User: The target is the UPF0248 protein HZB03_02475 from a Candidatus Woesearchaeota archaeon, possibly one domain of it: MQPIRELLSKIMWDPNENPELYSIFYLDRIKNKLAEVTFEDIISISENFMLITHDDEQVDIPLHRVREVRCEGKLIWQRPKSEMD

The starting design is a 93-residue minibinder: QERERRREEREGGGGEEDEEELERRRRRRRRMMRAVKRAIKEMFRAFRAKMEKAMKKGMSEEEAEKLREQNNNILAEFYQAAMRRIEEEERQQ

Co-folded model of the target and the binder:
């Protein structure tokens, strides 16, 4: 399975990809729910984090909390169950 | 409205000035952050355009991955530098 950082970087920079078609779903540990973010709201991607903007605030989201990536609503990446258990 | 402002000045003269100063600093920080976000969006567009141009000239997957990592590093360094400058300006106030 492709590492999540490599996938996000490819969507972000590959001219053949359209970031507007993608959604990223991560575990919000406070709400214990999946939260959605789009590439428009990504400030930067580091080795282990993605920095996003939400309501004019910046939040560092650990990449290991990303659970799904969808393109036009279709699941294209999912964290393996062994890593969720 | 004018009566409300004068009442606030009367009740907490020093406190009102402190609150107004704090609000000015918050607005200034928000303006600086919006400028950083705008610059990042401009960099995003420029880097993607550069990637497209390079791929039209023929680029291996290895070369593409290297450029993507370079883009990531440049953007992260820009953000960190911008945050340091904002924090330094806030300390000087």
């Amino acid at each position: 399975m492709q590492p999540i950082r490599e996938l996000l970087s490819k969507i972000m920079w590959d001219p053949n990809e359209n970031p507007e078609l993608y959604s990223i779903f991560y575990l919000d540990r406070i709400k214990n729910k999946l939260a959605e973010v789009t590439f428009e709201d990504i400030i930067s991607i580091s080795e282990n984090f993605m920095l996003i903007t939400h309501d004019d605030e910046q939040v560092d989201i650990p990449l290991h909390r990303v659970r799904e990536v969808r393109c036009e609503g279709k699941l294209i990446w999912q964290r393996p169950k062994s890593e969720m258990d | 409205q004018e009566r409300e402002r004068r009442r606030e000045e009367r009740e907490g003269g020093g406190g009102e000035e402190d609150e107004e100063e704090l609000e000015r600093r918050r607005r200034r920080r928000r303006r600086m952050m919006r400028a950083v976000k705008r610059a990042i969006k401009e960099m995003f567009r420029a880097f993607r355009a550069k990637m497209e141009k390079a791929m039209k000239k023929g680029m291996s997957e290895e070369e593409a991955e290297k450029l993507r990592e370079q883009n990531n590093n440049i953007l992260a360094e820009f953000y960190q530098a911008a945050m340091r400058r904002i924090e330094e300006e806030e300390r000087q106030q």

Where do they meet?

Advisor: All structures and binding outcomes here are computed, not measured. Two binder helices cover a site that includes the target's helical M12 and W13, strand residues I43, I45, L51 and T53, and loop residues P15 and D56. The binder's F44, F47 and R48 on helix 1, and R68, N71, N72 and L75 on helix 2, gather around target W13.

User: As a first step, assess whether Q to H at position 80 damages binding.

Advisor: It doesn't; predicted binding is stable. Neither side chain makes a lasting target contact from this spot on helix 2. The starting design remains the best design so far.

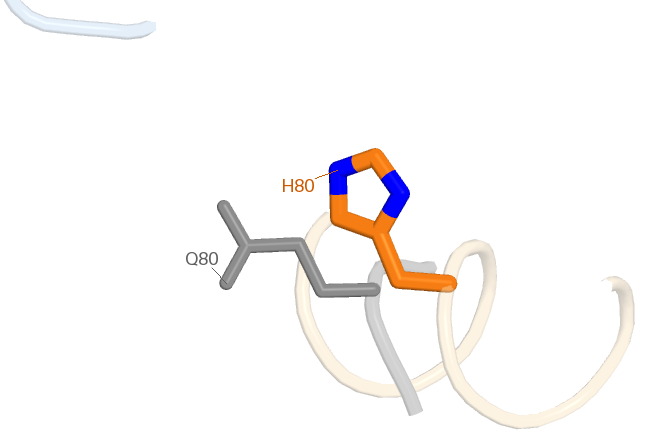
Q to H at position 80, with the old side chain gray and the new one orange; target residues, blue in close-ups, are too distant to appear here. The close-ups each come from a single predicted structure, whose polar contacts are dashed; a bond that most other predictions lack is treated as absent in the text.

User: How does E to K at position 52 compare with the best design so far?

Advisor: It is predicted to bind about as well, and is not kept. Both side chains rest against target P15 from helix 1, suggesting that this contact cares little about charge.

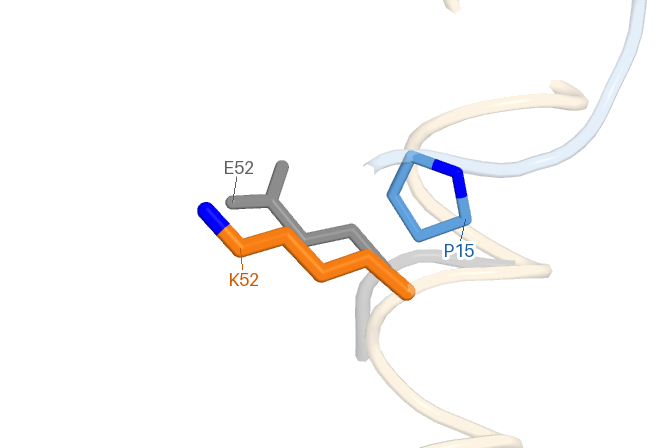
E to K at position 52, beside target P15.

User: Does R to H at position 30 make a weaker or stronger partner?

Advisor: Apparently neither, by prediction. The arginine on helix 1 has no settled contact, while histidine hydrogen-bonds to target D56. That bond brings no clear benefit here, so the edit is set aside.

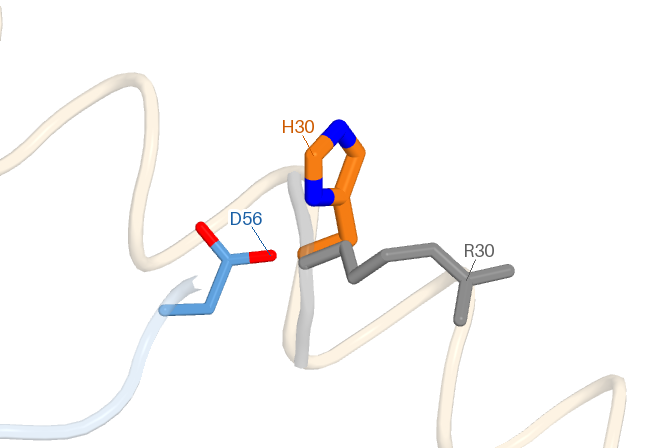
R to H at position 30 near target D56, with the old binder laid onto the new pose.

User: Assess whether E to K at position 69 damages binding.

Advisor: It does; predicted binding suffers. Binder E69 on helix 2 forms a salt bridge with target R5, which lysine only grazes, probably because both are positive. Binder I40 also loses its packing on target I43, among other shifts. The glutamate stays.

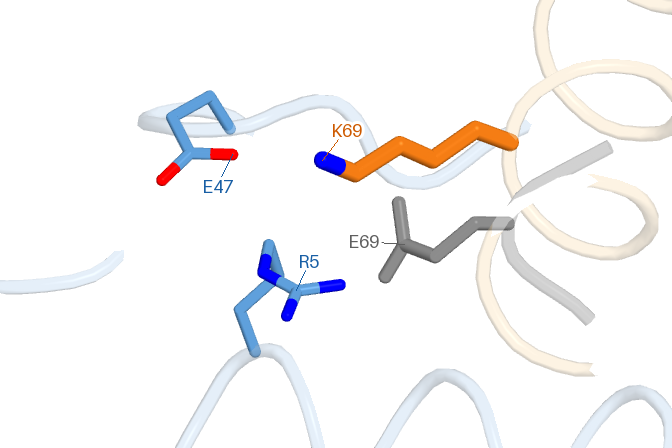
E to K at position 69, with target R5 and E47.

User: How does a variant with both K to R at position 41 and R to K at position 68 compare?

Advisor: It is predicted to bind more tightly and becomes the best design so far, carrying both edits forward. On helix 1, position 41 goes from a salt bridge with target E40 to a faint touch. On helix 2, position 68 keeps target W13 but leaves K10. Elsewhere, binder R29 gains a hydrogen bond to the backbone of target D56 and binder F44 reaches target P19, while polar links to target R5 and S9 are lost. The gain may reflect this wider resettling, and neither edit can be credited alone.

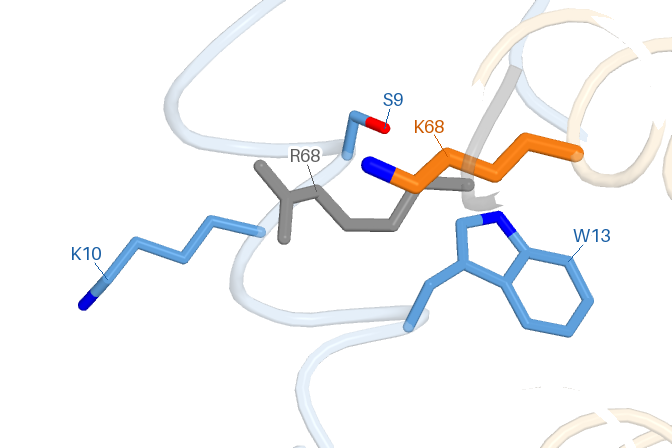
R to K at position 68, with target S9, K10 and W13.

User: Does N to V at position 72 make a weaker or stronger partner?

Advisor: Far weaker, the prediction suggests. Binder N72 on helix 2 fits against target W13, S44 and I45 and hydrogen-bonds to the I45 backbone. The valine variant cannot be placed reliably on the target. Its branched side chain offers no hydrogen bond, a plausible cause, and asparagine stays.

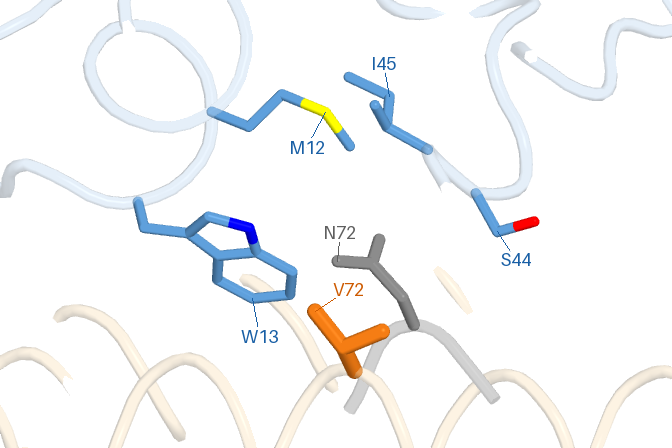
N to V at position 72, with target M12, W13, S44 and I45.

User: Assess whether A to V at position 76 damages binding.

Advisor: It does; predicted binding suffers badly. The alanine on helix 2 just brushes target I43, S44 and L51. Valine packs against L51, but binder N72, L75 and Y79 lose contacts with target I45, I43 and T53, respectively. The extra bulk may wedge the helix away from the strands, so alanine stays.

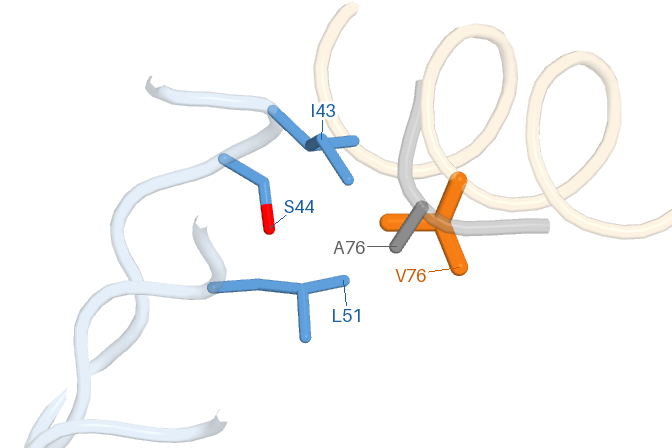
A to V at position 76, with target I43, S44 and L51.

User: Describe how the variant with L to I at position 75 binds.

Advisor: It is predicted to bind much more weakly than the best design so far. Both isomers touch target W13 and I43, but binder I40 loses target I43 and binder N72 stops packing against target I45. Branching nearer the backbone may disturb how helix 2 sits. Leucine is retained.

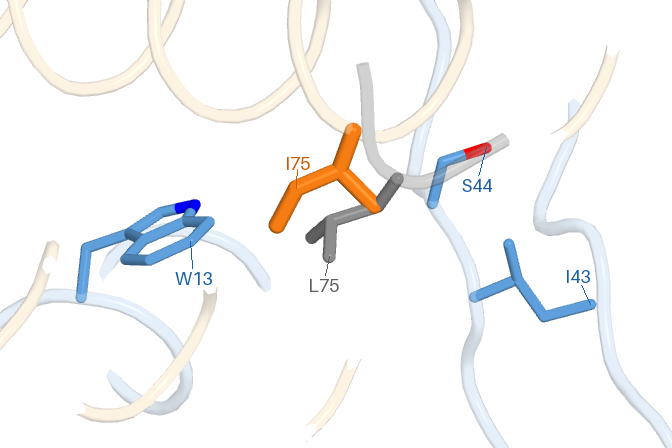
L to I at position 75, with target W13, I43 and S44.

User: Do F to V at position 44 and E to W at position 52 together make a weaker or stronger partner?

Advisor: Weaker, as modelled, and neither is kept. Binder F44 spans target M12, W13 and P19, whereas valine reaches only W13. Tryptophan at 52 lies on target P15, as glutamate does. Losing the phenyl ring is the likelier cause, though this step does not separate the edits.

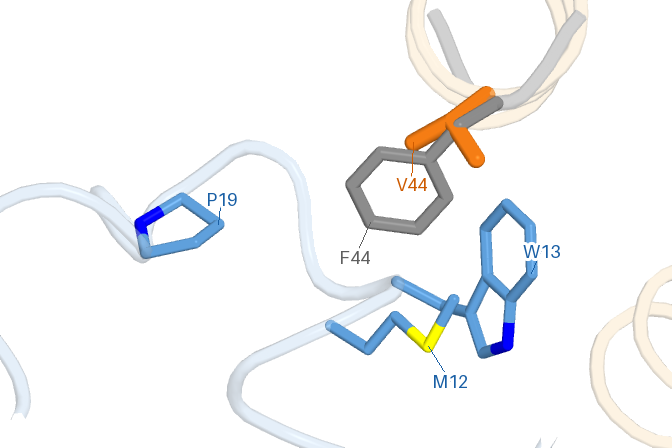
F to V at position 44, with target M12, W13 and P19.

User: Assess whether E to R at position 65 with K to R at position 68 damages binding.

Advisor: It does; predicted binding suffers, and both are dropped. Position 65 on helix 2 trades a salt bridge with target R5 for a glancing contact with target E6. The restored arginine at 68 lies against target S9 and K10 as well as W13, but the binder's recent contacts from R29 to the target D56 backbone and from F44 to target P19 disappear. Either edit could be responsible.

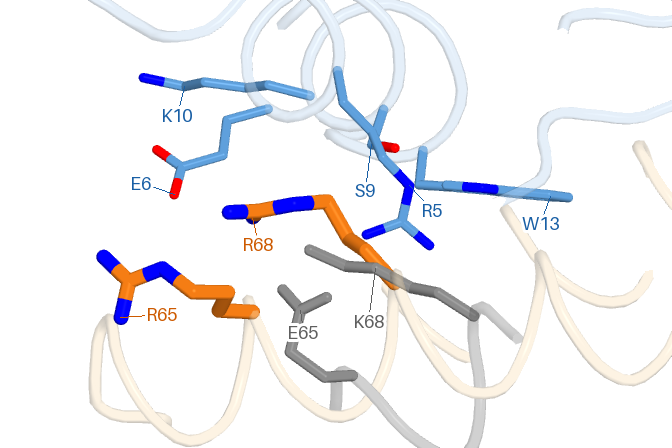
E to R at position 65 and K to R at position 68, with target R5, E6, S9, K10 and W13.

User: How does a variant with I to L at position 40 and R to S at position 48 compare?

Advisor: It is predicted to bind far more weakly, and no dependable bound arrangement emerges. In the best design so far, binder I40 sits on target I43, while binder R48 hydrogen-bonds to the backbone of target I11, M12, D14 and E17. Serine is probably too short to replace that network, though the leucine may contribute too. Neither edit is kept.

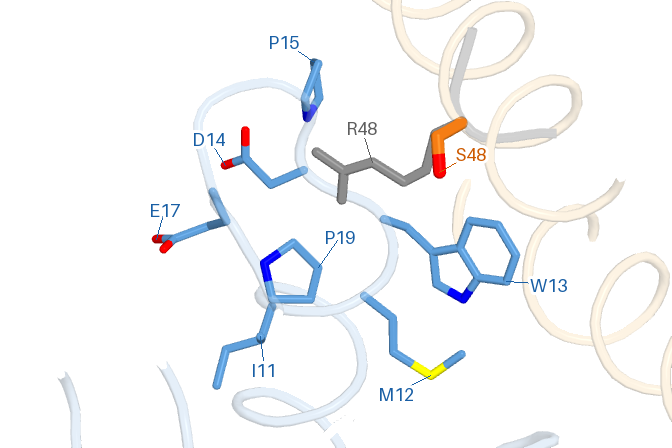
R to S at position 48, with the variant laid onto the earlier design's pose near target I11, M12, W13, D14 and E17.

User: On the best design so far, does R to H at position 30 now make a weaker or stronger partner?

Advisor: Stronger, it appears from the prediction, and the edit is carried forward. Histidine again hydrogen-bonds to target D56 where arginine has no stable contact, and binder K37 gains packing on target T53. Unlike the starting design, this one carries R41 and K68 and already engages the target's D56 loop, which may be why the same edit now helps.

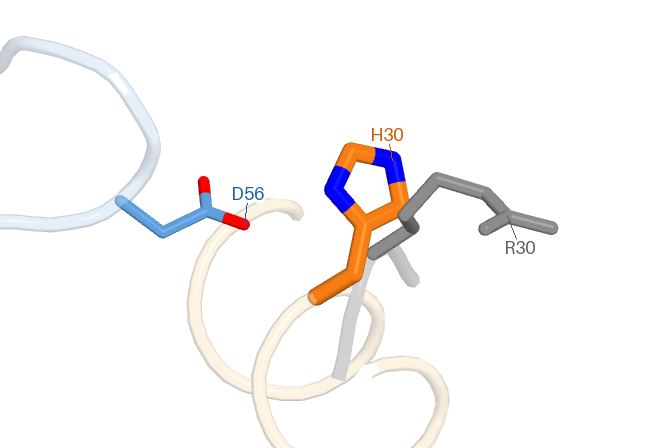
R to H at position 30, beside target D56.

User: Assess whether K to M at position 68 damages binding.

Advisor: It does; predicted binding falls sharply, so lysine stays. Methionine still rests on target W13, but binder R29, M33 and K37 lose links to target D56. The local contact doesn't explain the drop, although the missing positive charge may matter.

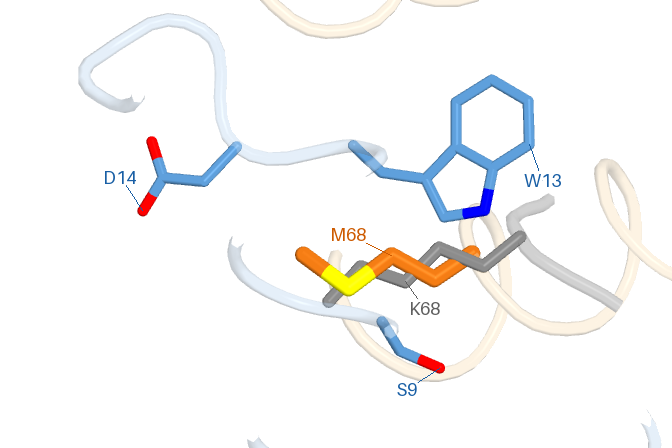
K to M at position 68, with target S9, W13 and D14.

User: Describe how the variant with F to E at position 44 binds.

Advisor: It is expected to bind far more weakly than the best design so far. Phenylalanine nestles against target M12, W13 and P19, while glutamate only skims M12, W13, I42 and I43. A charged group is costly to bury and probably suits this nonpolar patch poorly. The ring stays.

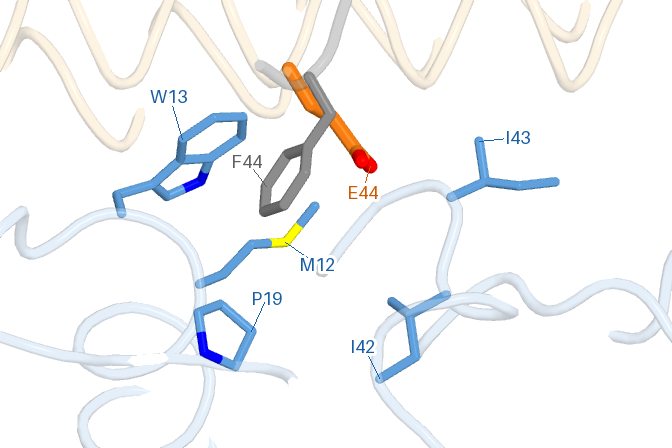
F to E at position 44, with target M12, W13, P19, I42 and I43.

User: Does N to D at position 72 make a weaker or stronger partner?

Advisor: Apparently neither, as computed, so asparagine remains. Aspartate preserves the packing on target W13, S44 and I45 and the bond to the I45 backbone, and adds a hydrogen bond to W13. Set beside the valine result, this suggests the position needs a compact hydrogen-bonding side chain.

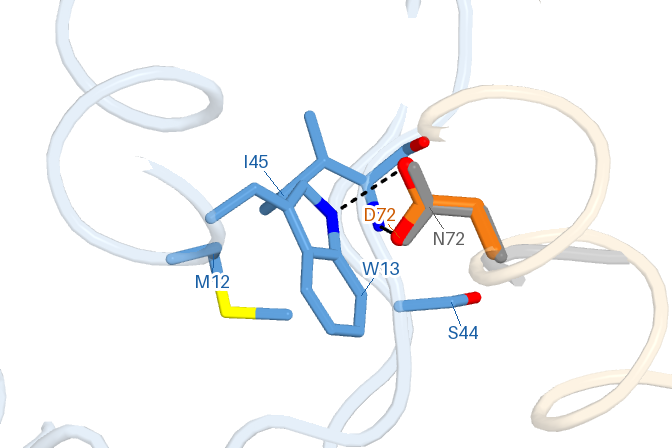
N to D at position 72, with target M12, W13, S44 and I45.

User: Assess whether R to I at position 48 damages binding.

Advisor: It does; predicted binding suffers severely, leaving the variant's placement uncertain. Binder R48 hydrogen-bonds to the backbone of target M12, D14 and E17 and leans on W13 and P19. Isoleucine's side chain cannot donate hydrogen bonds, which likely explains the loss. This step isolates the importance of the arginine, which stays.

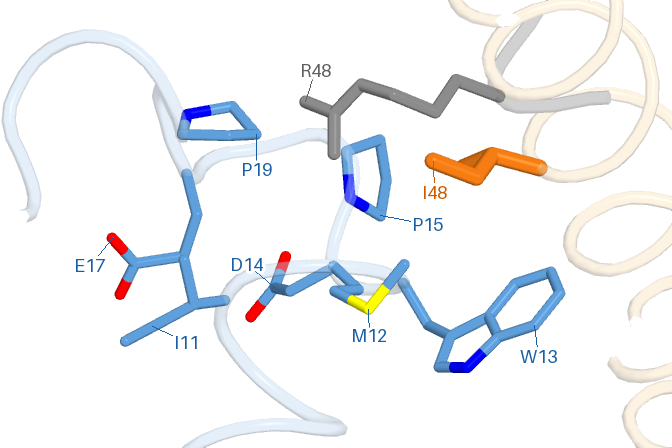
R to I at position 48, with target M12, W13, D14, E17 and P19.

User: How does K to R at position 37 compare with the best design so far?

Advisor: It is predicted to bind much more weakly and is dropped. From helix 1, either residue touches target T53 and forms a salt bridge with target D56. However, binder R29 loses its bond to that aspartate's backbone, and binder N72 loses packing on target S44 and I45. The bulkier arginine tip may shift the whole binder.

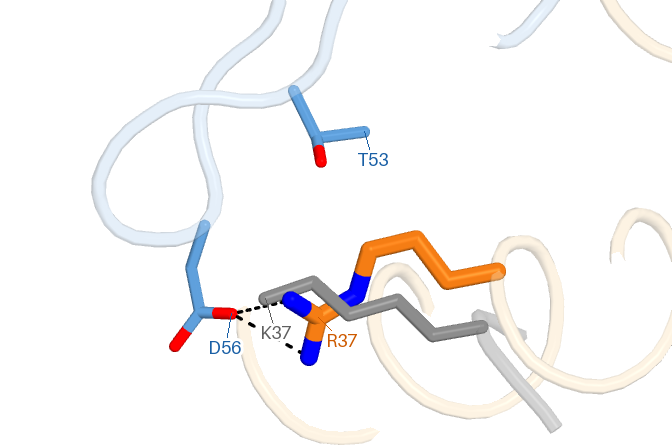
K to R at position 37, with target T53 and D56.

User: Does R to Q at position 29 make a weaker or stronger partner?

Advisor: Far weaker, by prediction. Binder R29 on helix 1 hydrogen-bonds to the backbone of target D56 and forms a salt bridge with target E57. Glutamine holds neither, and binder M33 also leaves target D56. Arginine's reach and charge seem to suit this acidic stretch, and it stays.

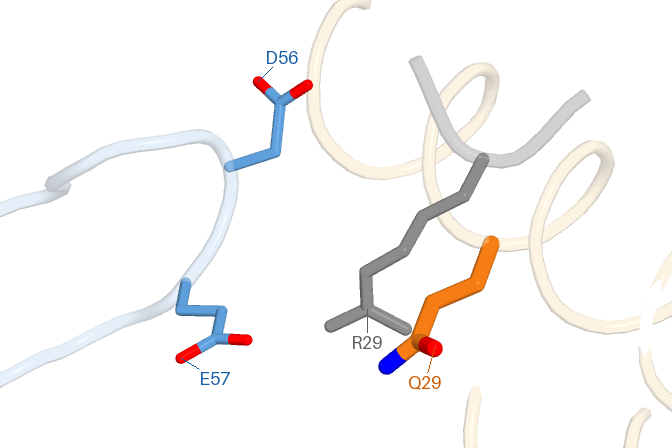
R to Q at position 29, with target D56 and E57.

User: Assess whether Y to L at position 79 damages binding.

Advisor: It doesn't; predicted binding improves, and the edit is kept. Leucine on helix 2 gives up tyrosine's hydrogen bond to target T53, but keeps packing against target I43, T53 and Q58 and adds L51. Meanwhile, binder K37 switches its salt bridge from target D56 to D41, and binder N72 gains a hydrogen bond to target W13. A smaller nonpolar side chain seems to fit these strands better.

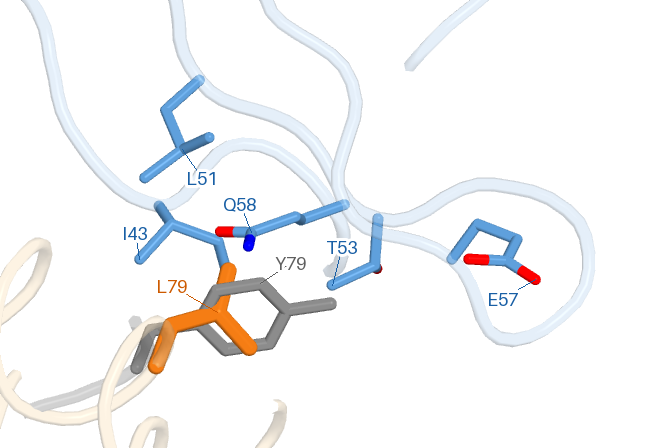
Y to L at position 79, with target I43, L51, T53, E57 and Q58.

User: Which design is best overall?

Advisor: The one combining R to H at position 30, K to R at position 41, R to K at position 68 and Y to L at position 79. It is predicted to bind far better than the start, with a confidently modelled interface: QERERRREEREGGGGEEDEEELERRRRRRHRMMRAVKRAIREMFRAFRAKMEKAMKKGMSEEEAEKLKEQNNNILAEFLQAAMRRIEEEERQQ

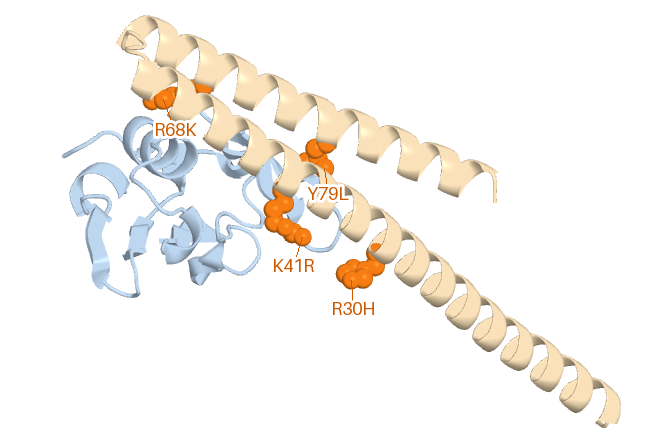
The final complex, with the target pale blue, the binder pale orange and side chains that differ from the start as orange spheres.

User: What does this target want from a binder?

Advisor: Around target W13, the predictions favor a binder with phenylalanine at 44, arginine at 48 to bond with the target backbone, lysine at 68, asparagine or aspartate at 72, and leucine at 75. Against the target's strands, they favor a small alanine at 76 and leucine at 79. The target's acidic D56 and E57 suit arginine at 29 and, in the later design, histidine at 30, while target R5 appears to prefer acidic binder residues nearby.

The predictions argue against charge at 44, branched nonpolar residues at 48 or 72, methionine at 68 and added bulk at 76. They also disfavor isoleucine at 75 and arginine at 37, conservative edits that keep their own contacts while others across the interface are lost.